A nanobody against YceD from Piscirickettsiaceae

The target was the large ribosomal RNA subunit accumulation protein YceD, or possibly one domain of it: MSKRLPDLIEPSQAARNGQQYRLAIAQSRFPRLMEMLQDDGAREVDVALDFFEEPETGYPAFTLTLKTPLSLQCQRTLEAYDEPVDETYTAVVVNDEAEAKLVPEQYDTWLLEAPKLNPWQMIEDELLLAIPQVPRKPGEPLVWLDGDAAAEAEENPFAALKDLMKKH

The starting binder was a nanobody of 119 residues: EVQLVESGGGVVQPGGSLRLSCAASGSIHDVLAMAWYRQAPGKQRELVALIRGTGRINSADSVKGRFTISRVNAKDTVYLQMNSLRPEDTALYYCYMLDFVRGRLIEYWGQGTLVTVSS

Predicted complex (target, then binder):
């Protein structure tokens, strides 16, 4: 188990070696994430990153688990609140679409467009993508905001799209 | 400021294939994600497939094994290859781009391209 997250990982070598990472990384180490946070980023991201050879294809694969609370601004109240992130996924690294077709359906695929994987960018992008489009504190009463609460509960970014569809 | 223009929709028989294209008017280099969403009549919009800037791809369970998202950064274009089409795939398909600019997540949506799967 490695105690450092390298700048770059070669997926085939990491998979052959069964490389494992178990780290607690300060949120402040992620500069784009820090631009979204309402606190100083002293809390940590718990990272588990395990490389292996996918047994059916022999392709490199990894499982990533990310757990951290993000201090975000609630769009309704403008107050800071904690948005939990608890993400786990397994991906098989492929070089092109033909290889992707061979990957068993239970896995995501990772299209390798650069020679090596950048785990810092991978983690930060996943954290940014975990941010809700409309950040809201949990437990807002639905009874209190009949129409608004229902729309927000759906988390539907397409709510206004009916008007756009009419213009086509 | 970025415009997304979808193409490739049409009418196809069940079991057929279509390839959707989404041309961006600006660079898709370093964007956080590109995706395809769809909306069938009377239903909520749903994510079909997403490709992250880092390369991770995931697809909705209903299309796994049949639909493949891809991109070509040099052409600022993202694609959706749709195989083994079913009547329930009939929907308006939207290109989506998510970018991170100066501390903000900025969403871009295309106008949509219609896919009809009819026997």
């Amino acid at each position: 188990m490695s105690k450092r997250l390298p700048d770059l990982i070669e997926p085939s070598q990491a998979a052959r070696n069964g490389q494992q990472y178990r780290l607690a990384i300060a949120q402040s180490r992620f500069p784009r994430l820090m631009e979204m946070l309402q606190d100083d980023g002293a809390r940590e991201v718990d990272v588990a990153l395990d490389f292996f050879e996918e047994p059916e294809t022999g392709y490199p694969a990894f499982t990533l688990t990310l757990k951290t609370p993000l201090s975000l601004q609630c769009q309704r109240t403008l107050e800071a609140y904690d948005e939990p992130v608890d993400e786990t996924y397994t991906a098989v690294v492929v070089n092109d679409e033909a290889e992707a077709k061979l990957v068993p359906e239970q896995y995501d695929t990772w299209l390798l467009e650069a020679p090596k994987l950048n785990p810092w960018q991978m983690i930060e992008d996943e954290l940014l993508l975990a941010i809700p489009q409309v950040p809201r504190k949990p437990g807002e009463p639905l009874v209190w905001l009949d129409g608004d609460a229902a729309a927000e509960a759906e988390e539907n970014p397409f709510a206004a799209l009916k008007d756009l569809m009419k213009k086509h | 400021e970025v415009q997304l223009v979808e193409s490739g929709g049409g009418v196809v028989q069940p079991g057929g294939s279509l390839r959707l294209s989404c041309a961006a008017s600006g660079s898709i280099h370093d964007v956080l994600a590109m995706a395809w969403y769809r909306q069938a009549p009377g239903k909520q919009r749903e994510l079909v497939a997403l490709i992250r800037g880092t390369g991770r791809i995931n697809s909705a369970d209903s299309v796994k094994g049949r639909f493949t998202i891809s991109r070509v950064n040099a052409k600022d274009t993202v694609y959706l290859q749709m195989n083994s089409l079913r009547p329930e795939d009939t929907a308006l398909y939207y290109c989506y781009m998510l970018d991170f600019v100066r501390g903000r997540l900025i969403e871009y949506w295309g106008q949509g391209t219609l896919v009809t799967v009819s026997s």

The site had two main parts. A helical face of the target, including M36, L128 and L129 and bordered by E35, D125 and E126, met the binder's CDR1 and CDR3. Next to it, CDR2 ran along the target strand from D108 to L111. Residues are numbered sequentially along each chain, without an antibody numbering scheme. All structures and outcomes here are computed predictions, plausible but untested by experiment. Each candidate carried one binder substitution and was compared with the reference, the best design up to that point.

The first candidate was L32M, in CDR1, where the leucine lay against target D125, L128 and L129. Predicted affinity decreased relative to the starting design. The variant could not be placed reliably on the target, so its contacts are unknown. A longer, more flexible side chain may have fitted this helical surface less snugly.

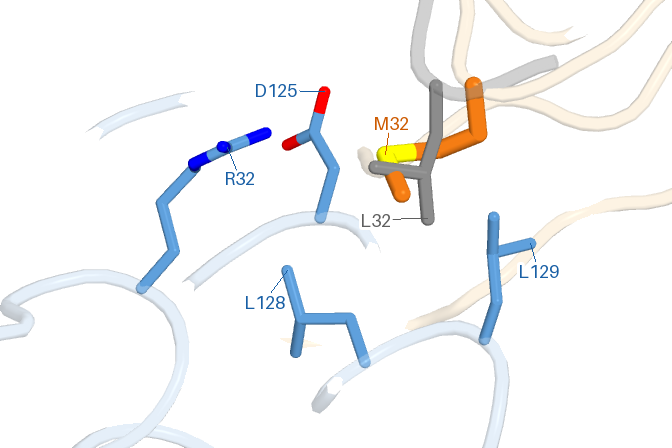
L32M beside target D125, L128 and L129, with the old side chain in gray, the new one in orange and target residues in blue. Here and below, any dashes link polar atoms that lie close in one sampled model; the text counts only contacts that most of the models share.

L32F put an aromatic ring in place of the same leucine. The modelled complex appeared far less stable than the reference, and again no dependable binding geometry emerged. Since methionine and phenylalanine are both hydrophobic, the position probably depended on leucine's compact, branched shape as well.

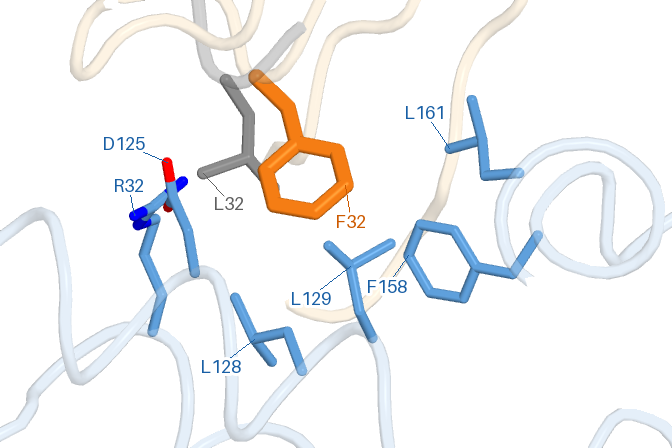
L32F with target D125, L128, L129 and F158.

D30S changed a CDR1 aspartate that had no persistent contact with the target. It produced a predicted gain in binding and became the reference. The serine made a hydrogen bond to target R32. An aspartate might seem the natural partner for an arginine, but the small hydroxyl perhaps had the better geometry, and it also took a negative charge away from a largely acidic site.

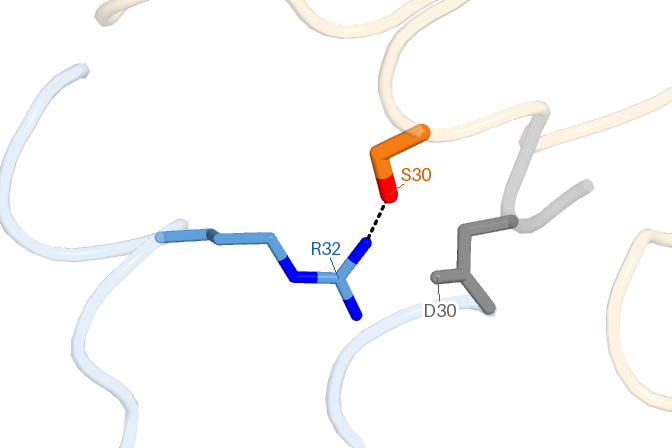
D30S and target R32, with the old binder laid onto the new pose.

F100N replaced the CDR3 phenylalanine that rested on target R32, E35, M36 and L128. The change was predicted to hurt binding badly, and the model found no convincing placement for the variant. A small polar amide presumably could not cover the nonpolar surface that the ring had buried.

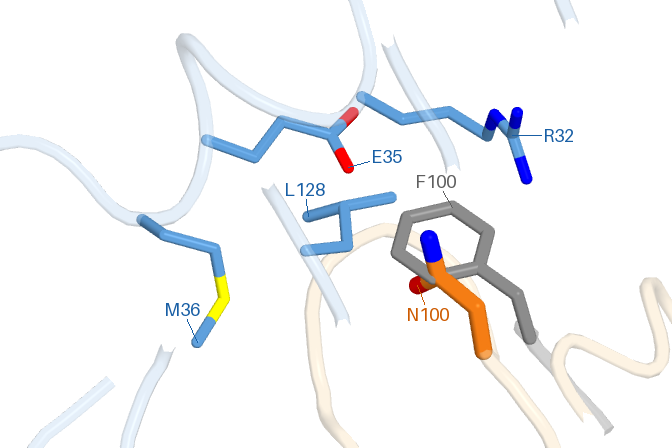
F100N among target R32, E35, M36 and L128.

R52E reversed the charge of a CDR2 arginine that formed a salt bridge with target E126 and leaned on L129. This variant was expected to fall far short of the reference. Its position on the target was uncertain, but the likely cause was repulsion from a carboxylate brought close to E126.

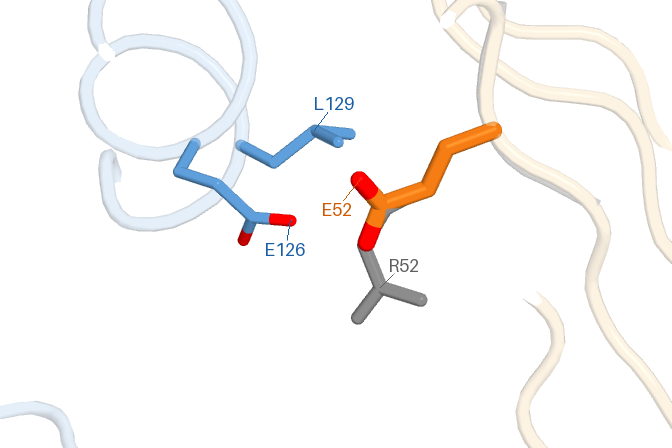
R52E near target E126 and L129, with the variant laid onto the earlier design's pose.

I57A trimmed a CDR2 residue whose backbone was hydrogen-bonded to that of target T109. Predicted affinity increased, and this candidate became the reference. The backbone bond remained, and binder N58 now touched target D108, while the framework lost a hydrogen bond from K64 to the target's E105 backbone and a contact between T68 and target E97. The smaller side chain may have let CDR2 settle more comfortably along the strand.

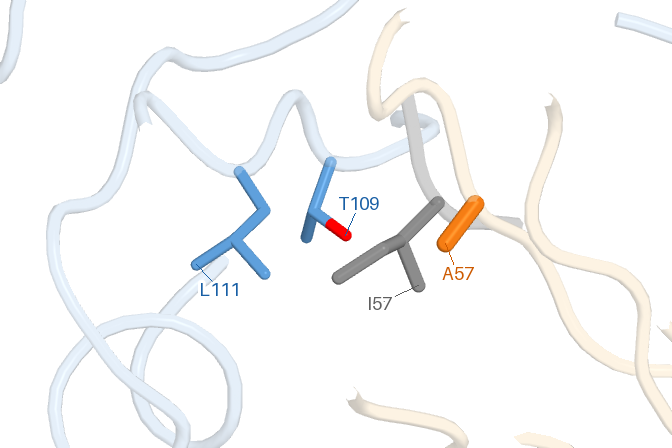
I57A alongside target T109 and L111.

L50I altered a CDR2 leucine that touched target L161. The complex appeared more stable than the reference in the model, so the substitution was carried forward with D30S and I57A. The isoleucine itself had no lasting target contact. Its neighbor I51 came to rest on target L111, and binder R52 lost its salt bridge to E126. These contacts do not clearly explain the gain, which may have come from a small adjustment of CDR2.

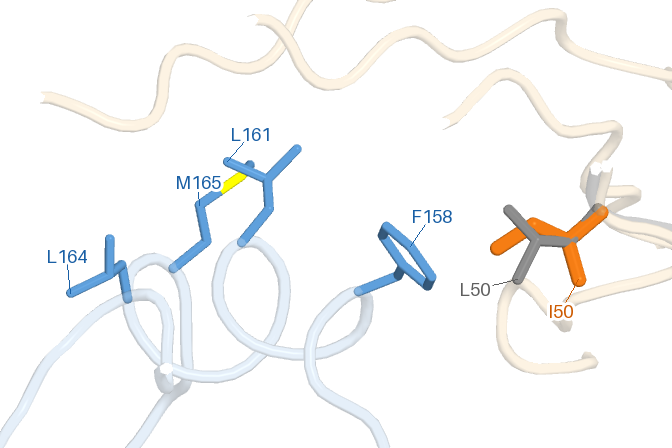
L50I with target F158, L161, L164 and M165.

R56L removed a CDR2 arginine that lay against target Y89, D108 and W110 and formed salt bridges with D108 and E126. It produced a predicted loss in binding. The binder shifted, bringing the leucine onto target W110, L112, L117 and M122. Binder R52 regained its bridge to E126, but the S30 hydrogen bond and a salt bridge from framework R19 to target E97 disappeared. The new hydrophobic contacts apparently could not make up for the arginine's charge pairing.

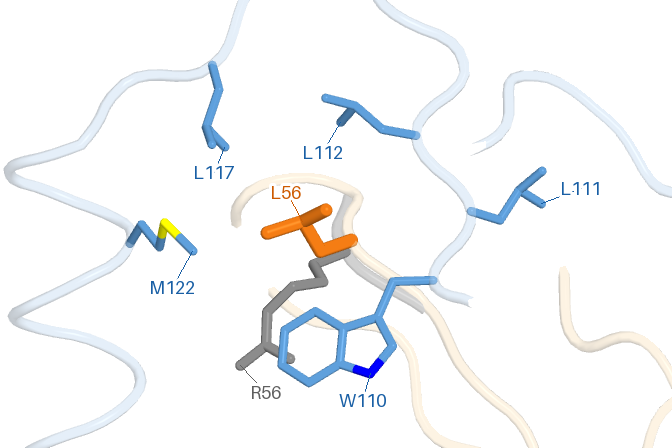
L56 from R56L with target W110, L112, L117 and M122, the old binder laid onto the new pose.

L98F enlarged a CDR3 leucine that sat against target F158. The change hurt predicted binding severely. The ring contacted target L129 instead, and both the contact from binder E107 to target Q133 and the hydrogen bond from binder S70 to target E97 were lost. The extra bulk probably disturbed the seating of the whole binder.

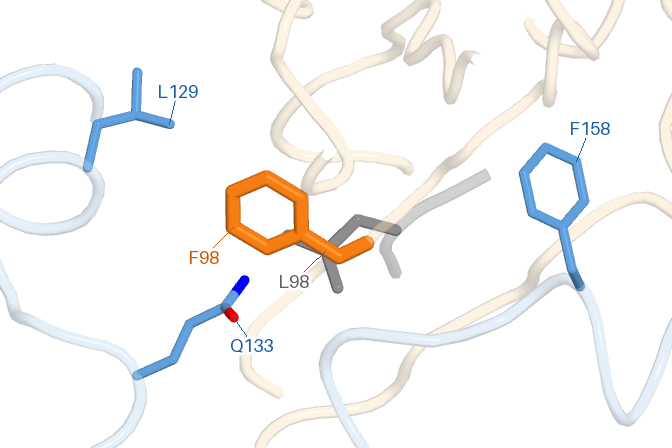
L98F among target L129, Q133 and F158.

A57I restored the original isoleucine at the position paired with the target's T109 backbone, now with I50 present. The variant was expected to fall short of the reference. The backbone bond held, binder N58 exchanged its packing on target D108 for a hydrogen bond, and binder T54 and K64 picked up interactions with target M122 and E105, respectively. Despite these additions, the result agreed with the earlier preference for a small side chain here.

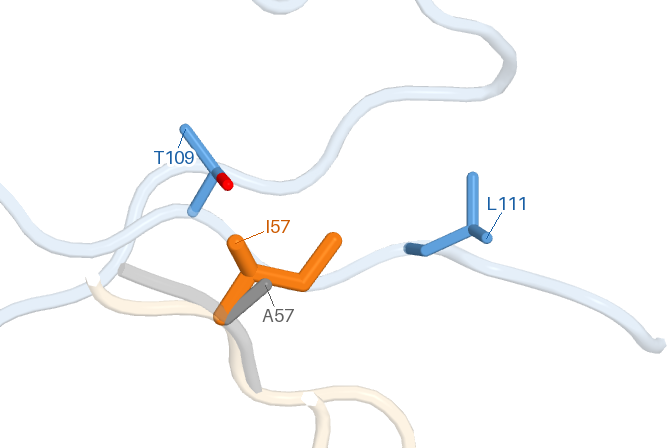
A57I alongside target T109 and L111.

G55V added a side chain to the CDR2 glycine whose backbone bonded to that of target L111. Computed affinity decreased sharply. The valine kept that bond and touched target W110 and E113, but binder I51 came off L111, T54 came off W110, and the R19 salt bridge to E97 broke. Glycine allows close approach and backbone angles that are difficult for valine, and this turn probably needed one or both.

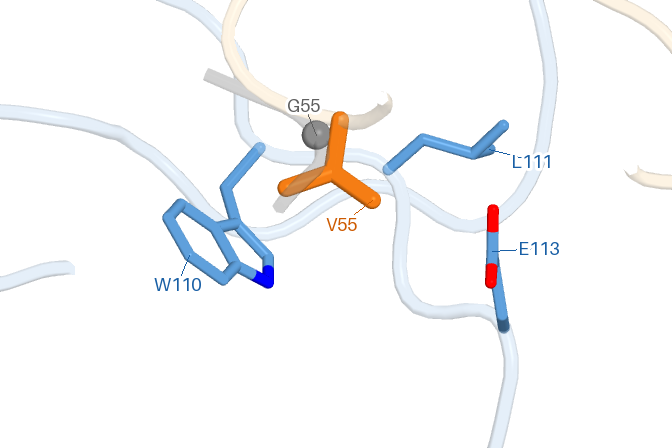
G55V with target W110, L111 and E113.

A57T placed a hydroxyl-bearing side chain at the alanine opposite target T109. The predicted complex appeared less stable than the reference. The threonine added a hydrogen bond to T109 on top of the backbone pairing, but binder I51 lost contact with target L111. Threonine and isoleucine both branch at the beta carbon, which suggests that bulk near the backbone was unwelcome whatever its polarity.

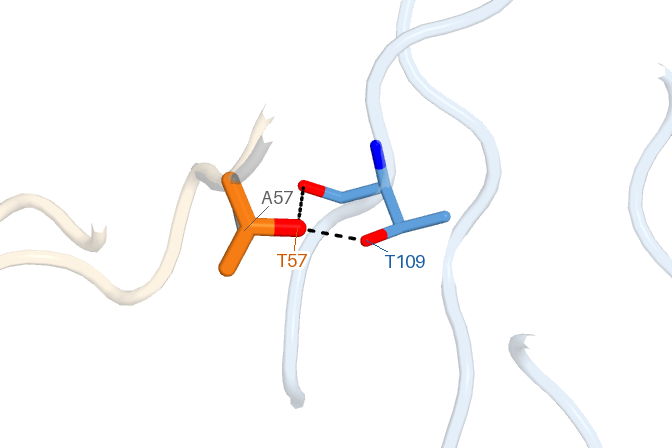
A57T opposite target T109.

N58H replaced the CDR2 asparagine that touched target D108. It produced a large loss in predicted binding. The histidine kept that contact and added a hydrogen bond to D108, and binder R52 recovered its bridge to E126, while binder S70 lost its hold on target E97. The ring may have displaced the adjacent framework, although the contacts hardly account for so large an effect.

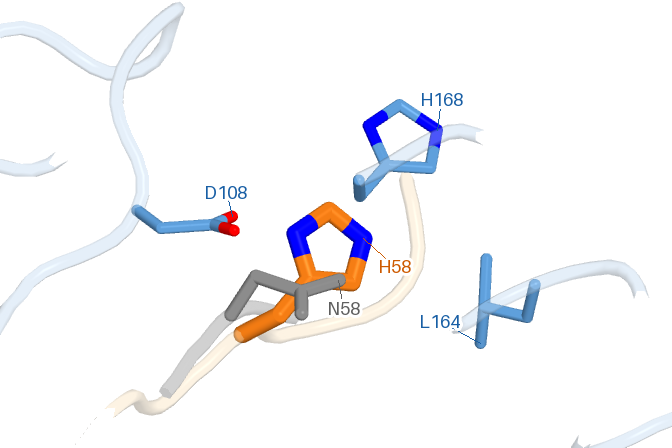
N58H with target D108, L164 and H168.

T54S removed a methyl group from a CDR2 threonine nestled against target W110, Q121 and D125. The change was about neutral for predicted binding, and the reference kept its threonine. The serine stayed on W110 and D125, gave up Q121 and gained a hydrogen bond with D125 involving the backbone. The loss and gain may have roughly cancelled.

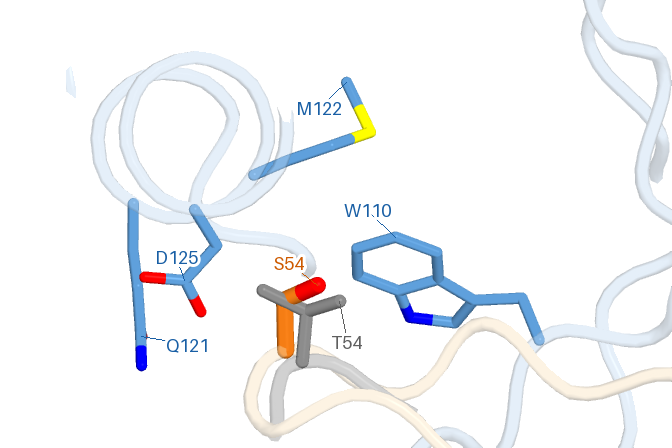
T54S among target W110, Q121 and D125.

R56Y put an aromatic residue in place of the arginine that bridged target D108 and E126 and lay on Y89 and W110. The variant was expected to fall well short of the reference. The tyrosine covered much the same surface, reached target A91 and hydrogen-bonded to D108. Binder R52 again paired with E126, and I51 left L111. With the packing largely preserved, the missing positive charge was the likeliest cause.

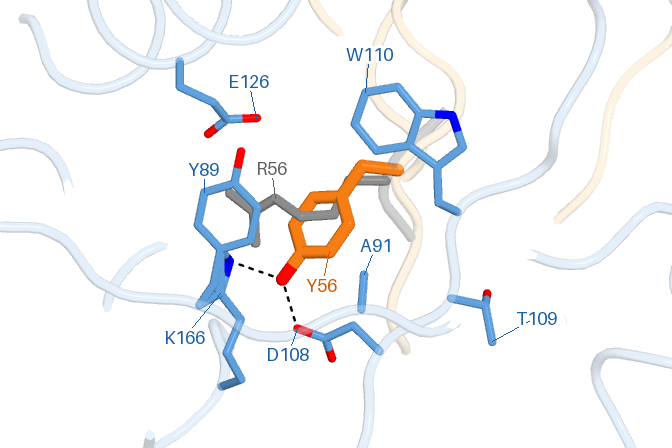
R56Y with target Y89, A91, D108, W110 and E126.

R56I exchanged the same arginine, with its salt bridges and aromatic neighbors, for a short, branched hydrocarbon. Predicted affinity decreased greatly. The binder moved, and the isoleucine touched only target W110. Binder R52 took up E126, but I51 lost target L111, and R19 and S70 lost contacts with target E97. As with leucine and tyrosine, R52 seemed unable to compensate for an uncharged residue at 56.

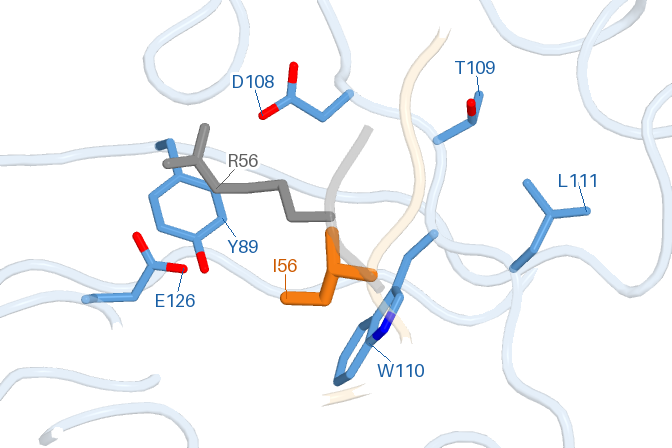
R56I with target Y89, D108, W110 and E126.

F100R introduced a long, charged side chain where the CDR3 ring lay on target R32, E35, M36 and L128. The modelled complex appeared much less stable than the reference, and no reliable arrangement of the chains was found. Although target E35 offered a possible charge partner, the result, like that for asparagine, pointed to a need for a hydrophobic group.

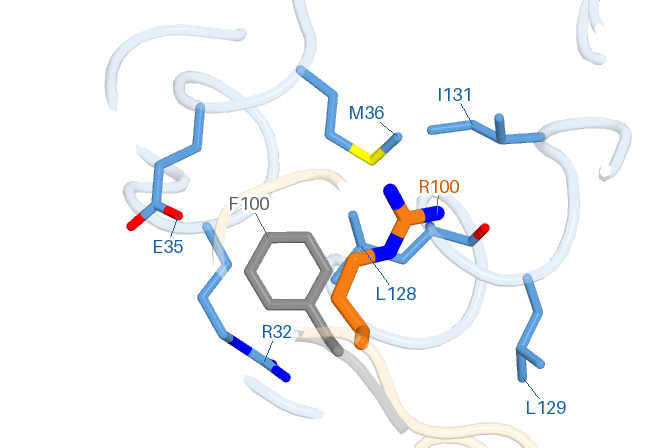
F100R near target R32, E35, M36 and L128, with the variant laid onto the earlier design's pose.

The best design overall combined D30S, L50I and I57A. It was predicted to bind far better than the starting nanobody, with a confidently modelled interface.

Its sequence was: EVQLVESGGGVVQPGGSLRLSCAASGSIHSVLAMAWYRQAPGKQRELVAIIRGTGRANSADSVKGRFTISRVNAKDTVYLQMNSLRPEDTALYYCYMLDFVRGRLIEYWGQGTLVTVSS

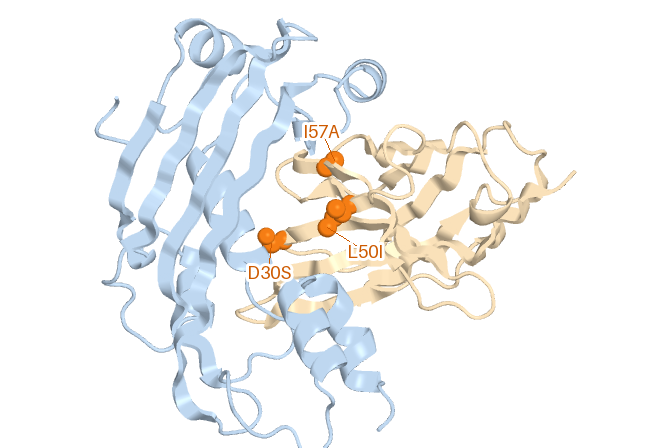
The whole final complex, with the target in pale blue, the binder in pale orange and the side chains that differ from the start as orange spheres.

On the target's helical face, the predictions favored closely fitted hydrophobic side chains from the binder: leucine at 32 against L128 and L129, phenylalanine at 100 against M36 and L128, and leucine at 98 against F158. At the edge of that face, they preferred serine to aspartate at binder position 30, within reach of target R32.

Along the target strand, they favored backbone pairing with T109 and L111 through glycine at binder position 55 and alanine at 57, with isoleucine at 50, asparagine at 58 and either threonine or serine at 54. Arginine at 56 appeared central, spanning target D108 and E126 while lying against Y89 and W110. Arginine was also preferred to glutamate at 52, even though its salt bridge was dispensable.

The changes to avoid, by these predictions, were larger side chains at binder positions 32, 55, 57, 58 and 98, polar ones at 100, a negative charge at 52 and loss of the positive charge at 56. An extra hydrogen bond or hydrophobic contact was often not enough when the rest of the interface lost its fit.